# Mutating a minibinder against a fungal LYR protein

The target is a Complex 1 LYR protein domain-containing protein from Agaricomycetes fungi, and the sequence here may be just one domain of it. Its binding site is mostly helical, mixing hydrophobic side chains with charged ones.

Target sequence: MATRETRLRAISLYKELHRLGREYPDPAYNFHKKLRGLFEKNRNLSDPQEIEKAIKLGEYIRNETLALYSLRKYRYLKRMYPQDSLSDPPL

Starting minibinder, 78 residues: GPPPGPPALEDFSDEELARLLSRAIAAVEEAAESRGDSPRIRRLLQRLRDLKRQAERGEVDPEDVETALFEAIDLAFQ

All structures and binding outcomes here come from computation, and none has been measured. Each mutant is made from the best design so far and compared with it.

## E66R

Q: What happens when Glu66, in the binder's third helix, becomes arginine?

A: E66R greatly reduces predicted binding. Glu66 forms salt bridges with the target's Arg72 and Arg75 and rests against Leu68. The mutant has no reliable pose, but a positive charge here would plausibly repel both arginines.

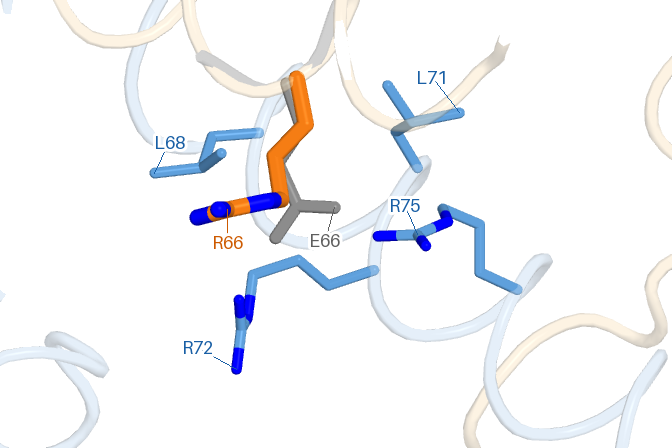
E66R overlaid on the earlier pose near target Arg72 and Arg75, with the old side chain gray, the new one orange and target residues blue. Throughout, dashed lines are the polar contacts of just the one model drawn; some don't hold up in repeat predictions, and the text doesn't count them.

## E66M

Q: How does an uncharged methionine fare there?

A: E66M is a far poorer predicted binder, with no dependable placement on the target. Methionine adds no repulsion, which suggests that losing the salt bridges is costly in itself.

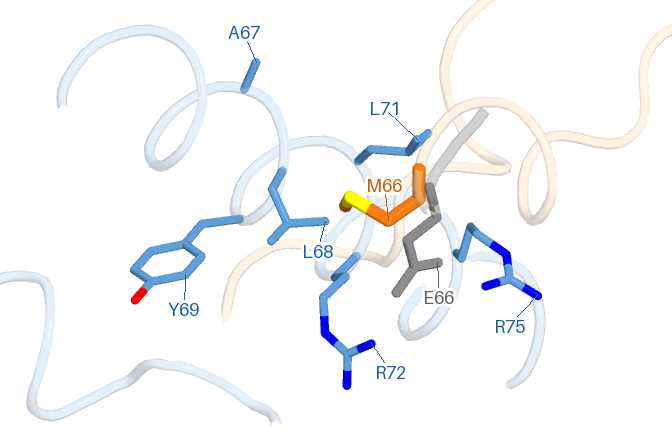
E66M overlaid on the earlier pose, near target Leu68, Arg72 and Arg75.

## E66Y

Q: And tyrosine?

A: E66Y underperforms heavily in silico, and its pose is also uncertain. Tyrosine can hydrogen bond and stack against arginine, but like the other replacements it lacks the negative charge. Glu66 stays.

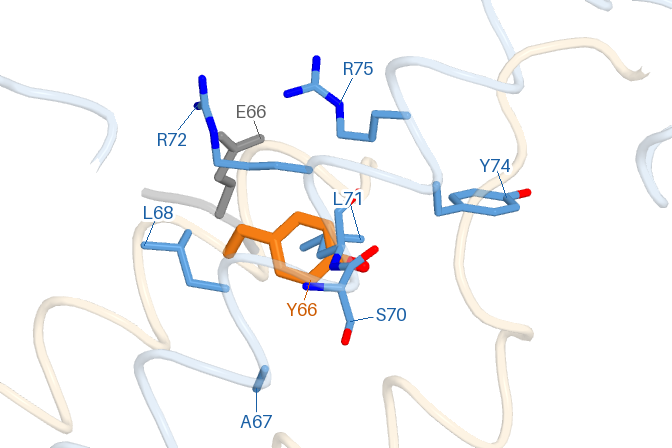
E66Y overlaid on the earlier pose, near target Leu71, Arg72 and Arg75.

## F77A

Q: What does alanine do in place of Phe77, at the end of the binder's third helix?

A: F77A is predicted to impair binding. The ring nestles among the target's Tyr29, Phe31, Lys34, Leu35, Leu38 and Ile61, whereas alanine reaches only Lys34. The pose shifts and the binder's first helix loses contact with target Ala67 and Tyr60, so the ring probably acts as an anchor.

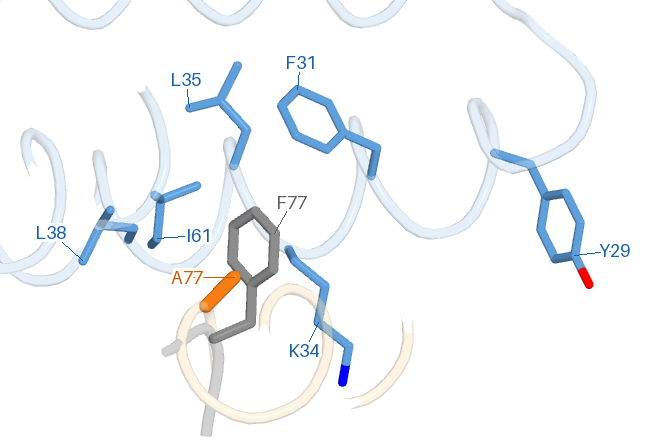
F77A among target Phe31, Lys34, Leu35 and Ile61.

## E63R and I73V

Q: What comes of pairing E63R with I73V in the third helix?

A: Predicted binding is sharply reduced. Binder Glu63 lies against target Arg75, while Arg63 makes no lasting contact, perhaps through charge repulsion. Val73 keeps isoleucine's contacts with target Tyr24 and Glu64 but loses Thr65 and Leu68. This mutant alone cannot separate the two effects.

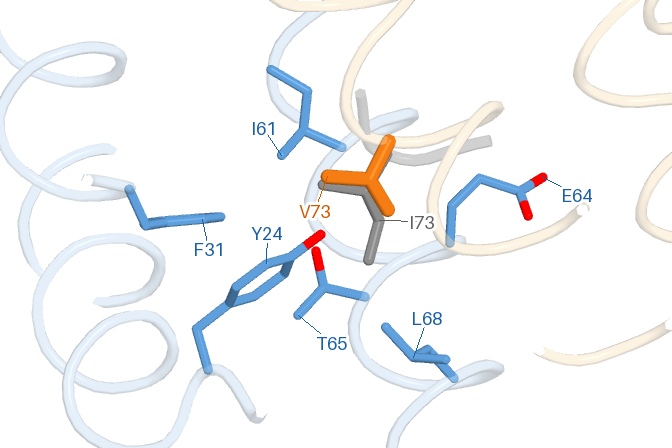
I73V near target Tyr24, Glu64, Thr65 and Leu68.

## F77V

Q: How does valine do at binder position 77?

A: F77V is a poorer predicted binder. Of the target residues around the ring, valine retains only Lys34 and Ile61. Salt bridges appear elsewhere, but apparently cannot make up for an underfilled hydrophobic pocket.

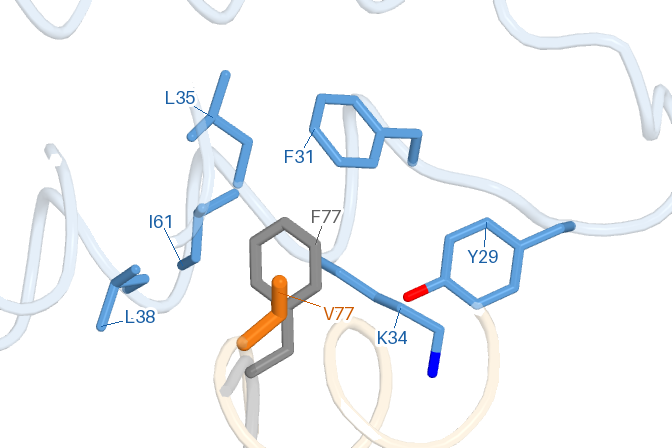
F77V among target Phe31, Lys34, Leu38 and Ile61.

## A76W

Q: What if the binder's neighboring Ala76 grows into tryptophan?

A: A76W leaves predicted binding essentially unchanged. Alanine touches target Tyr60 and Ile61, and tryptophan extends to Leu57 and Glu64 too. There seems to be room for bulk but no clear reward, so alanine stays.

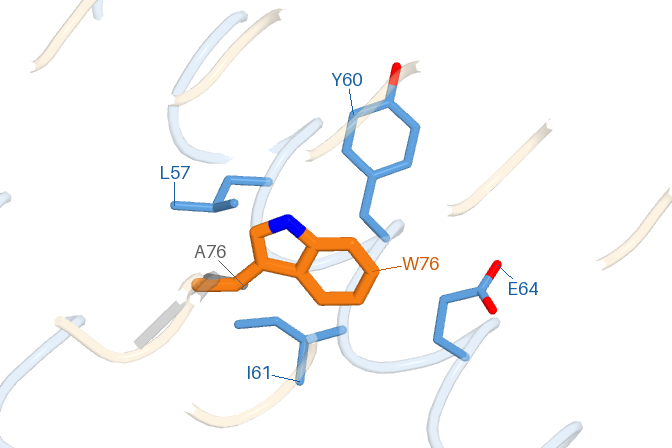
A76W beside target Leu57, Tyr60, Ile61 and Glu64.

## F12R and F70Q

Q: What is the effect of replacing two binder rings with polar residues, through F12R and F70Q?

A: The mutant performs about the same in silico. Phe12, in the opening loop, lies on target Ser70, Leu71 and Tyr74, contacts that arginine gives up. Gln70, in the third helix, keeps target Leu68 but loses Tyr24 and Pro25. New contacts elsewhere, including a salt bridge from binder Asp74 to target Lys34, may compensate. Neither mutation is kept.

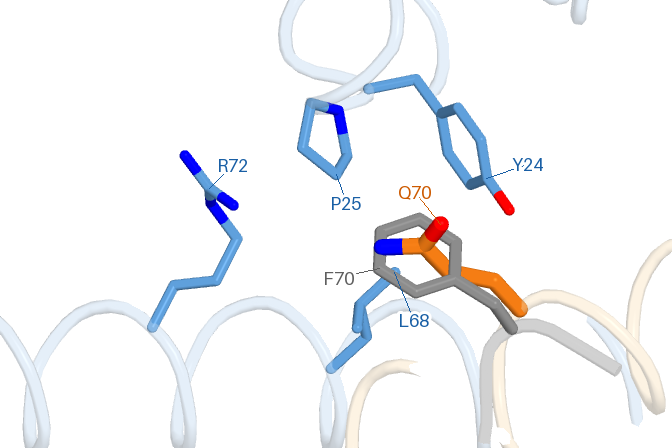
F70Q near target Tyr24, Pro25 and Leu68.

## I73V

Q: What does I73V do on its own?

A: Predicted binding is improved, and this becomes the best design so far. Isoleucine presses on target Tyr24, Glu64, Thr65 and Leu68, while valine only grazes this region. Meanwhile binder Leu17 meets target Leu71, and binder Arg23 and Glu63 form salt bridges with target Glu64 and Arg75, respectively. The smaller side chain may let the helices settle. The result also points to E63R as the problem in the earlier pair.

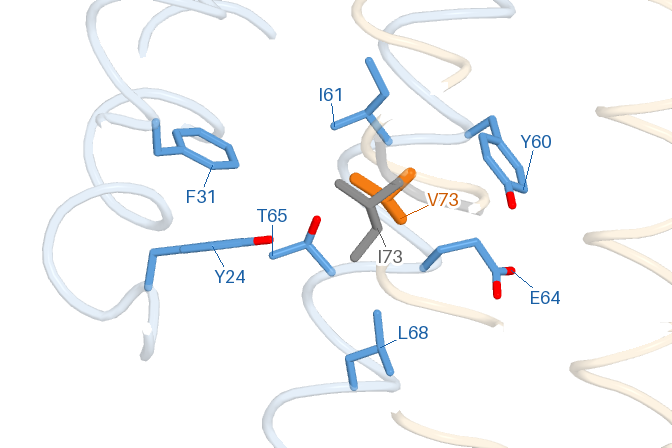
I73V near target Tyr24, Ile61, Glu64, Thr65 and Leu68.

## F70Q and F77L

Q: How do F70Q and F77L work together in the third helix?

A: They are predicted to impair binding severely. Gln70 loses target Tyr24, Pro25 and Arg72, Leu77 no longer reaches target Leu38, and binder Arg23 loses its salt bridge. F70Q was tolerated in another pairing, so suspicion falls on F77L, though it is not tested alone.

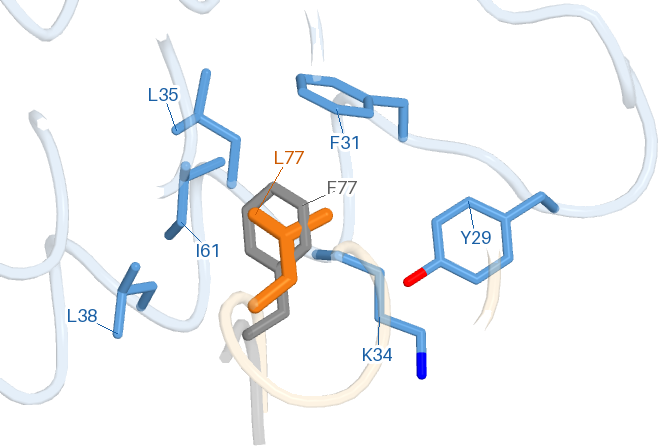
F77L among target Phe31, Leu35, Leu38 and Ile61.

## P6I and D74F

Q: What about P6I in the opening loop, with D74F in the third helix?

A: This mutant is a much poorer predicted binder. Ile6 loses proline's contact with target Tyr81. Binder Asp74 hydrogen bonds to target Tyr29 and pairs with Lys34. Phenylalanine touches both, and Tyr24 as well, but can form neither polar bond. Either mutation could be responsible.

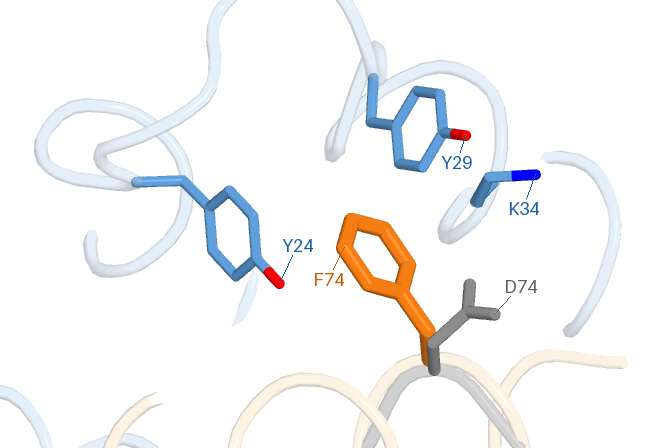
D74F beside target Tyr24, Tyr29 and Lys34.

## F12M and A24V

Q: What follows from F12M in the loop and A24V in the first helix?

A: Predicted binding is greatly reduced, and no trustworthy pose emerges. Methionine removes the ring beside target Leu71 and Tyr74, while valine adds bulk where binder Ala24 brushes target Tyr60. Since Phe12 was replaced earlier without a net loss, crowding by valine is a reasonable but unproven guess.

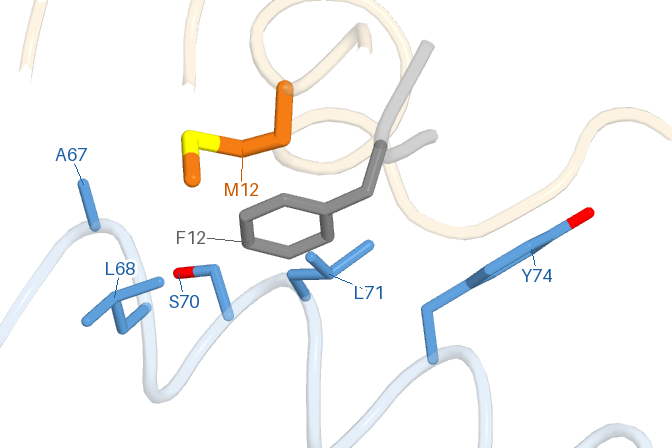
F12M near target Ser70, Leu71 and Tyr74.

## L69V

Q: What happens when Leu69, in the binder's third helix, is shortened to valine?

A: L69V outperforms the best design so far in silico and takes its place. Both side chains contact target Leu68, and binder Leu20 loses its contact with target Ala67. The contacts do not explain the gain.

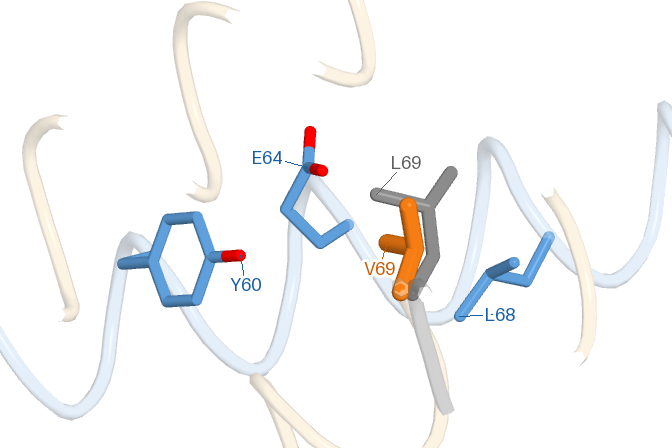
L69V near target Tyr60, Glu64 and Leu68.

## V73S

Q: How does serine compare with valine at binder position 73?

A: V73S strongly reduces predicted binding. Serine still skims target Tyr60, Glu64 and Leu68, but loses valine's light contact with Ile61 and Thr65. The position seems to suit a compact hydrophobic group, and a hydroxyl may be costly to bury.

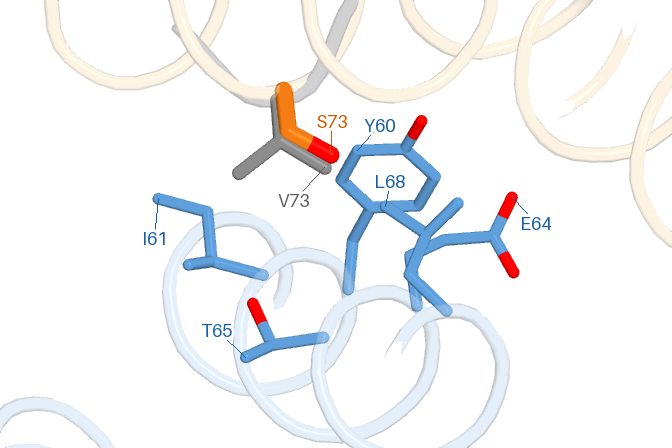
V73S near target Ile61, Glu64, Thr65 and Leu68.

## A27W

Q: What does tryptophan do in place of Ala27, in the binder's first helix?

A: A27W underperforms by a wide margin in silico. Alanine sits against target Tyr60, and the mutant cannot be placed with confidence. A gap that suits a methyl group may be too tight for an indole ring.

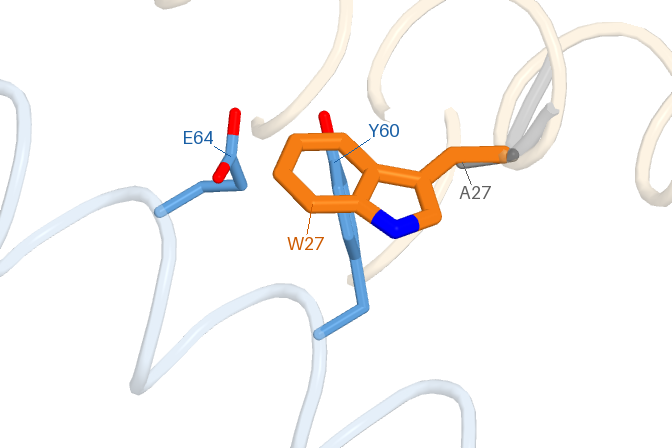
A27W overlaid on the earlier pose, beside target Tyr60 and Glu64.

## P3S and L9P

Q: How do P3S and L9P, both in the opening loop, affect the design?

A: The mutant is a better predicted binder, and both mutations carry forward. Binder position 3 has no stable target contact before or after. Leu9 touches target Lys73 and Leu77, whereas Pro9 touches Tyr74 and Leu77, and binder Val69 gains target Glu64. Proline may stiffen the loop usefully, but neither mutation can be credited alone.

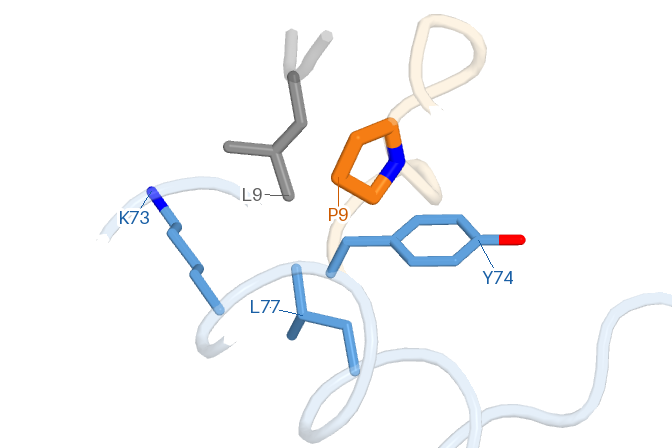
L9P beside target Lys73, Tyr74 and Leu77.

## A8V and A76D

Q: What results from A8V in the loop and A76D in the third helix?

A: Predicted binding is substantially reduced, so neither is kept. Binder position 8 makes no persistent target contact either way. Asp76 adds target Leu57 to alanine's Tyr60 and Ile61, placing a charge on a hydrophobic patch. That is the likelier cause, although it is not isolated.

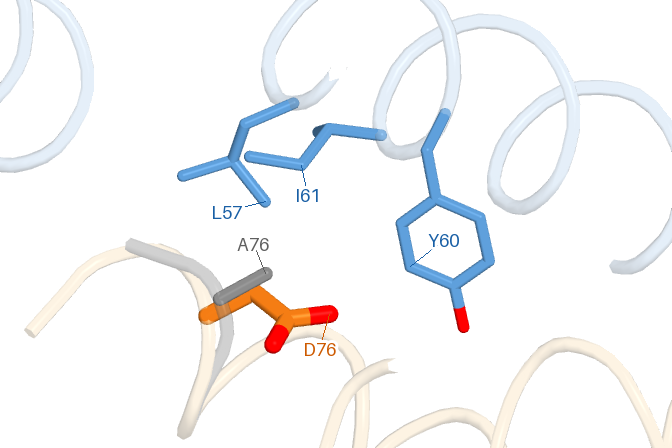
A76D beside target Leu57, Tyr60 and Ile61.

## The final design

The best design overall carries P3S, L9P, L69V and I73V. It is a far better predicted binder than the start, with a confidently modelled interface.

Final sequence: GPSPGPPAPEDFSDEELARLLSRAIAAVEEAAESRGDSPRIRRLLQRLRDLKRQAERGEVDPEDVETAVFEAVDLAFQ

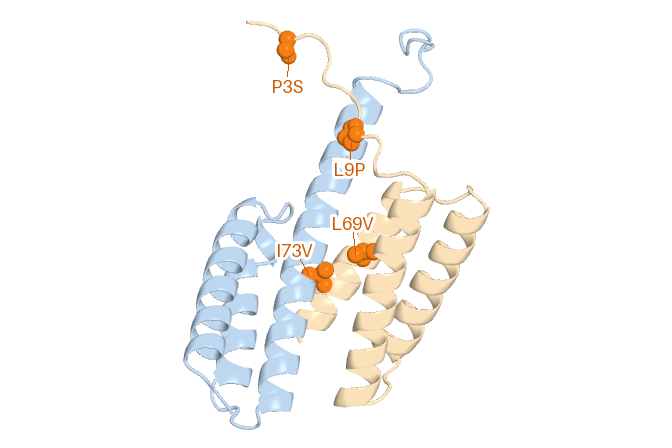
The final complex, with the target pale blue, the binder pale orange and side chains that differ from the start as orange spheres.

## What this target wants

The predictions favor a binder whose third helix carries the interface, with an acid at position 66 facing the target's Arg72 and Arg75, and phenylalanine at 77 filling the pocket around target Phe31, Leu35, Leu38 and Ile61. Between them, they favor compact valines at 69 and 73, and alanine at 27 on the first helix.

Evidence from paired mutations more tentatively supports keeping binder Glu63 near target Arg75, Asp74 near target Tyr29 and Lys34, a small residue at 24, and loop prolines at 6 and 9. Position 76 accepts a small or large nonpolar side chain.

The changes to avoid, by these predictions, are removing the charge at 66, shrinking 77, putting serine at 73 and adding bulk at 27. A positive charge at 63 or a negative one at 76 probably belongs with them.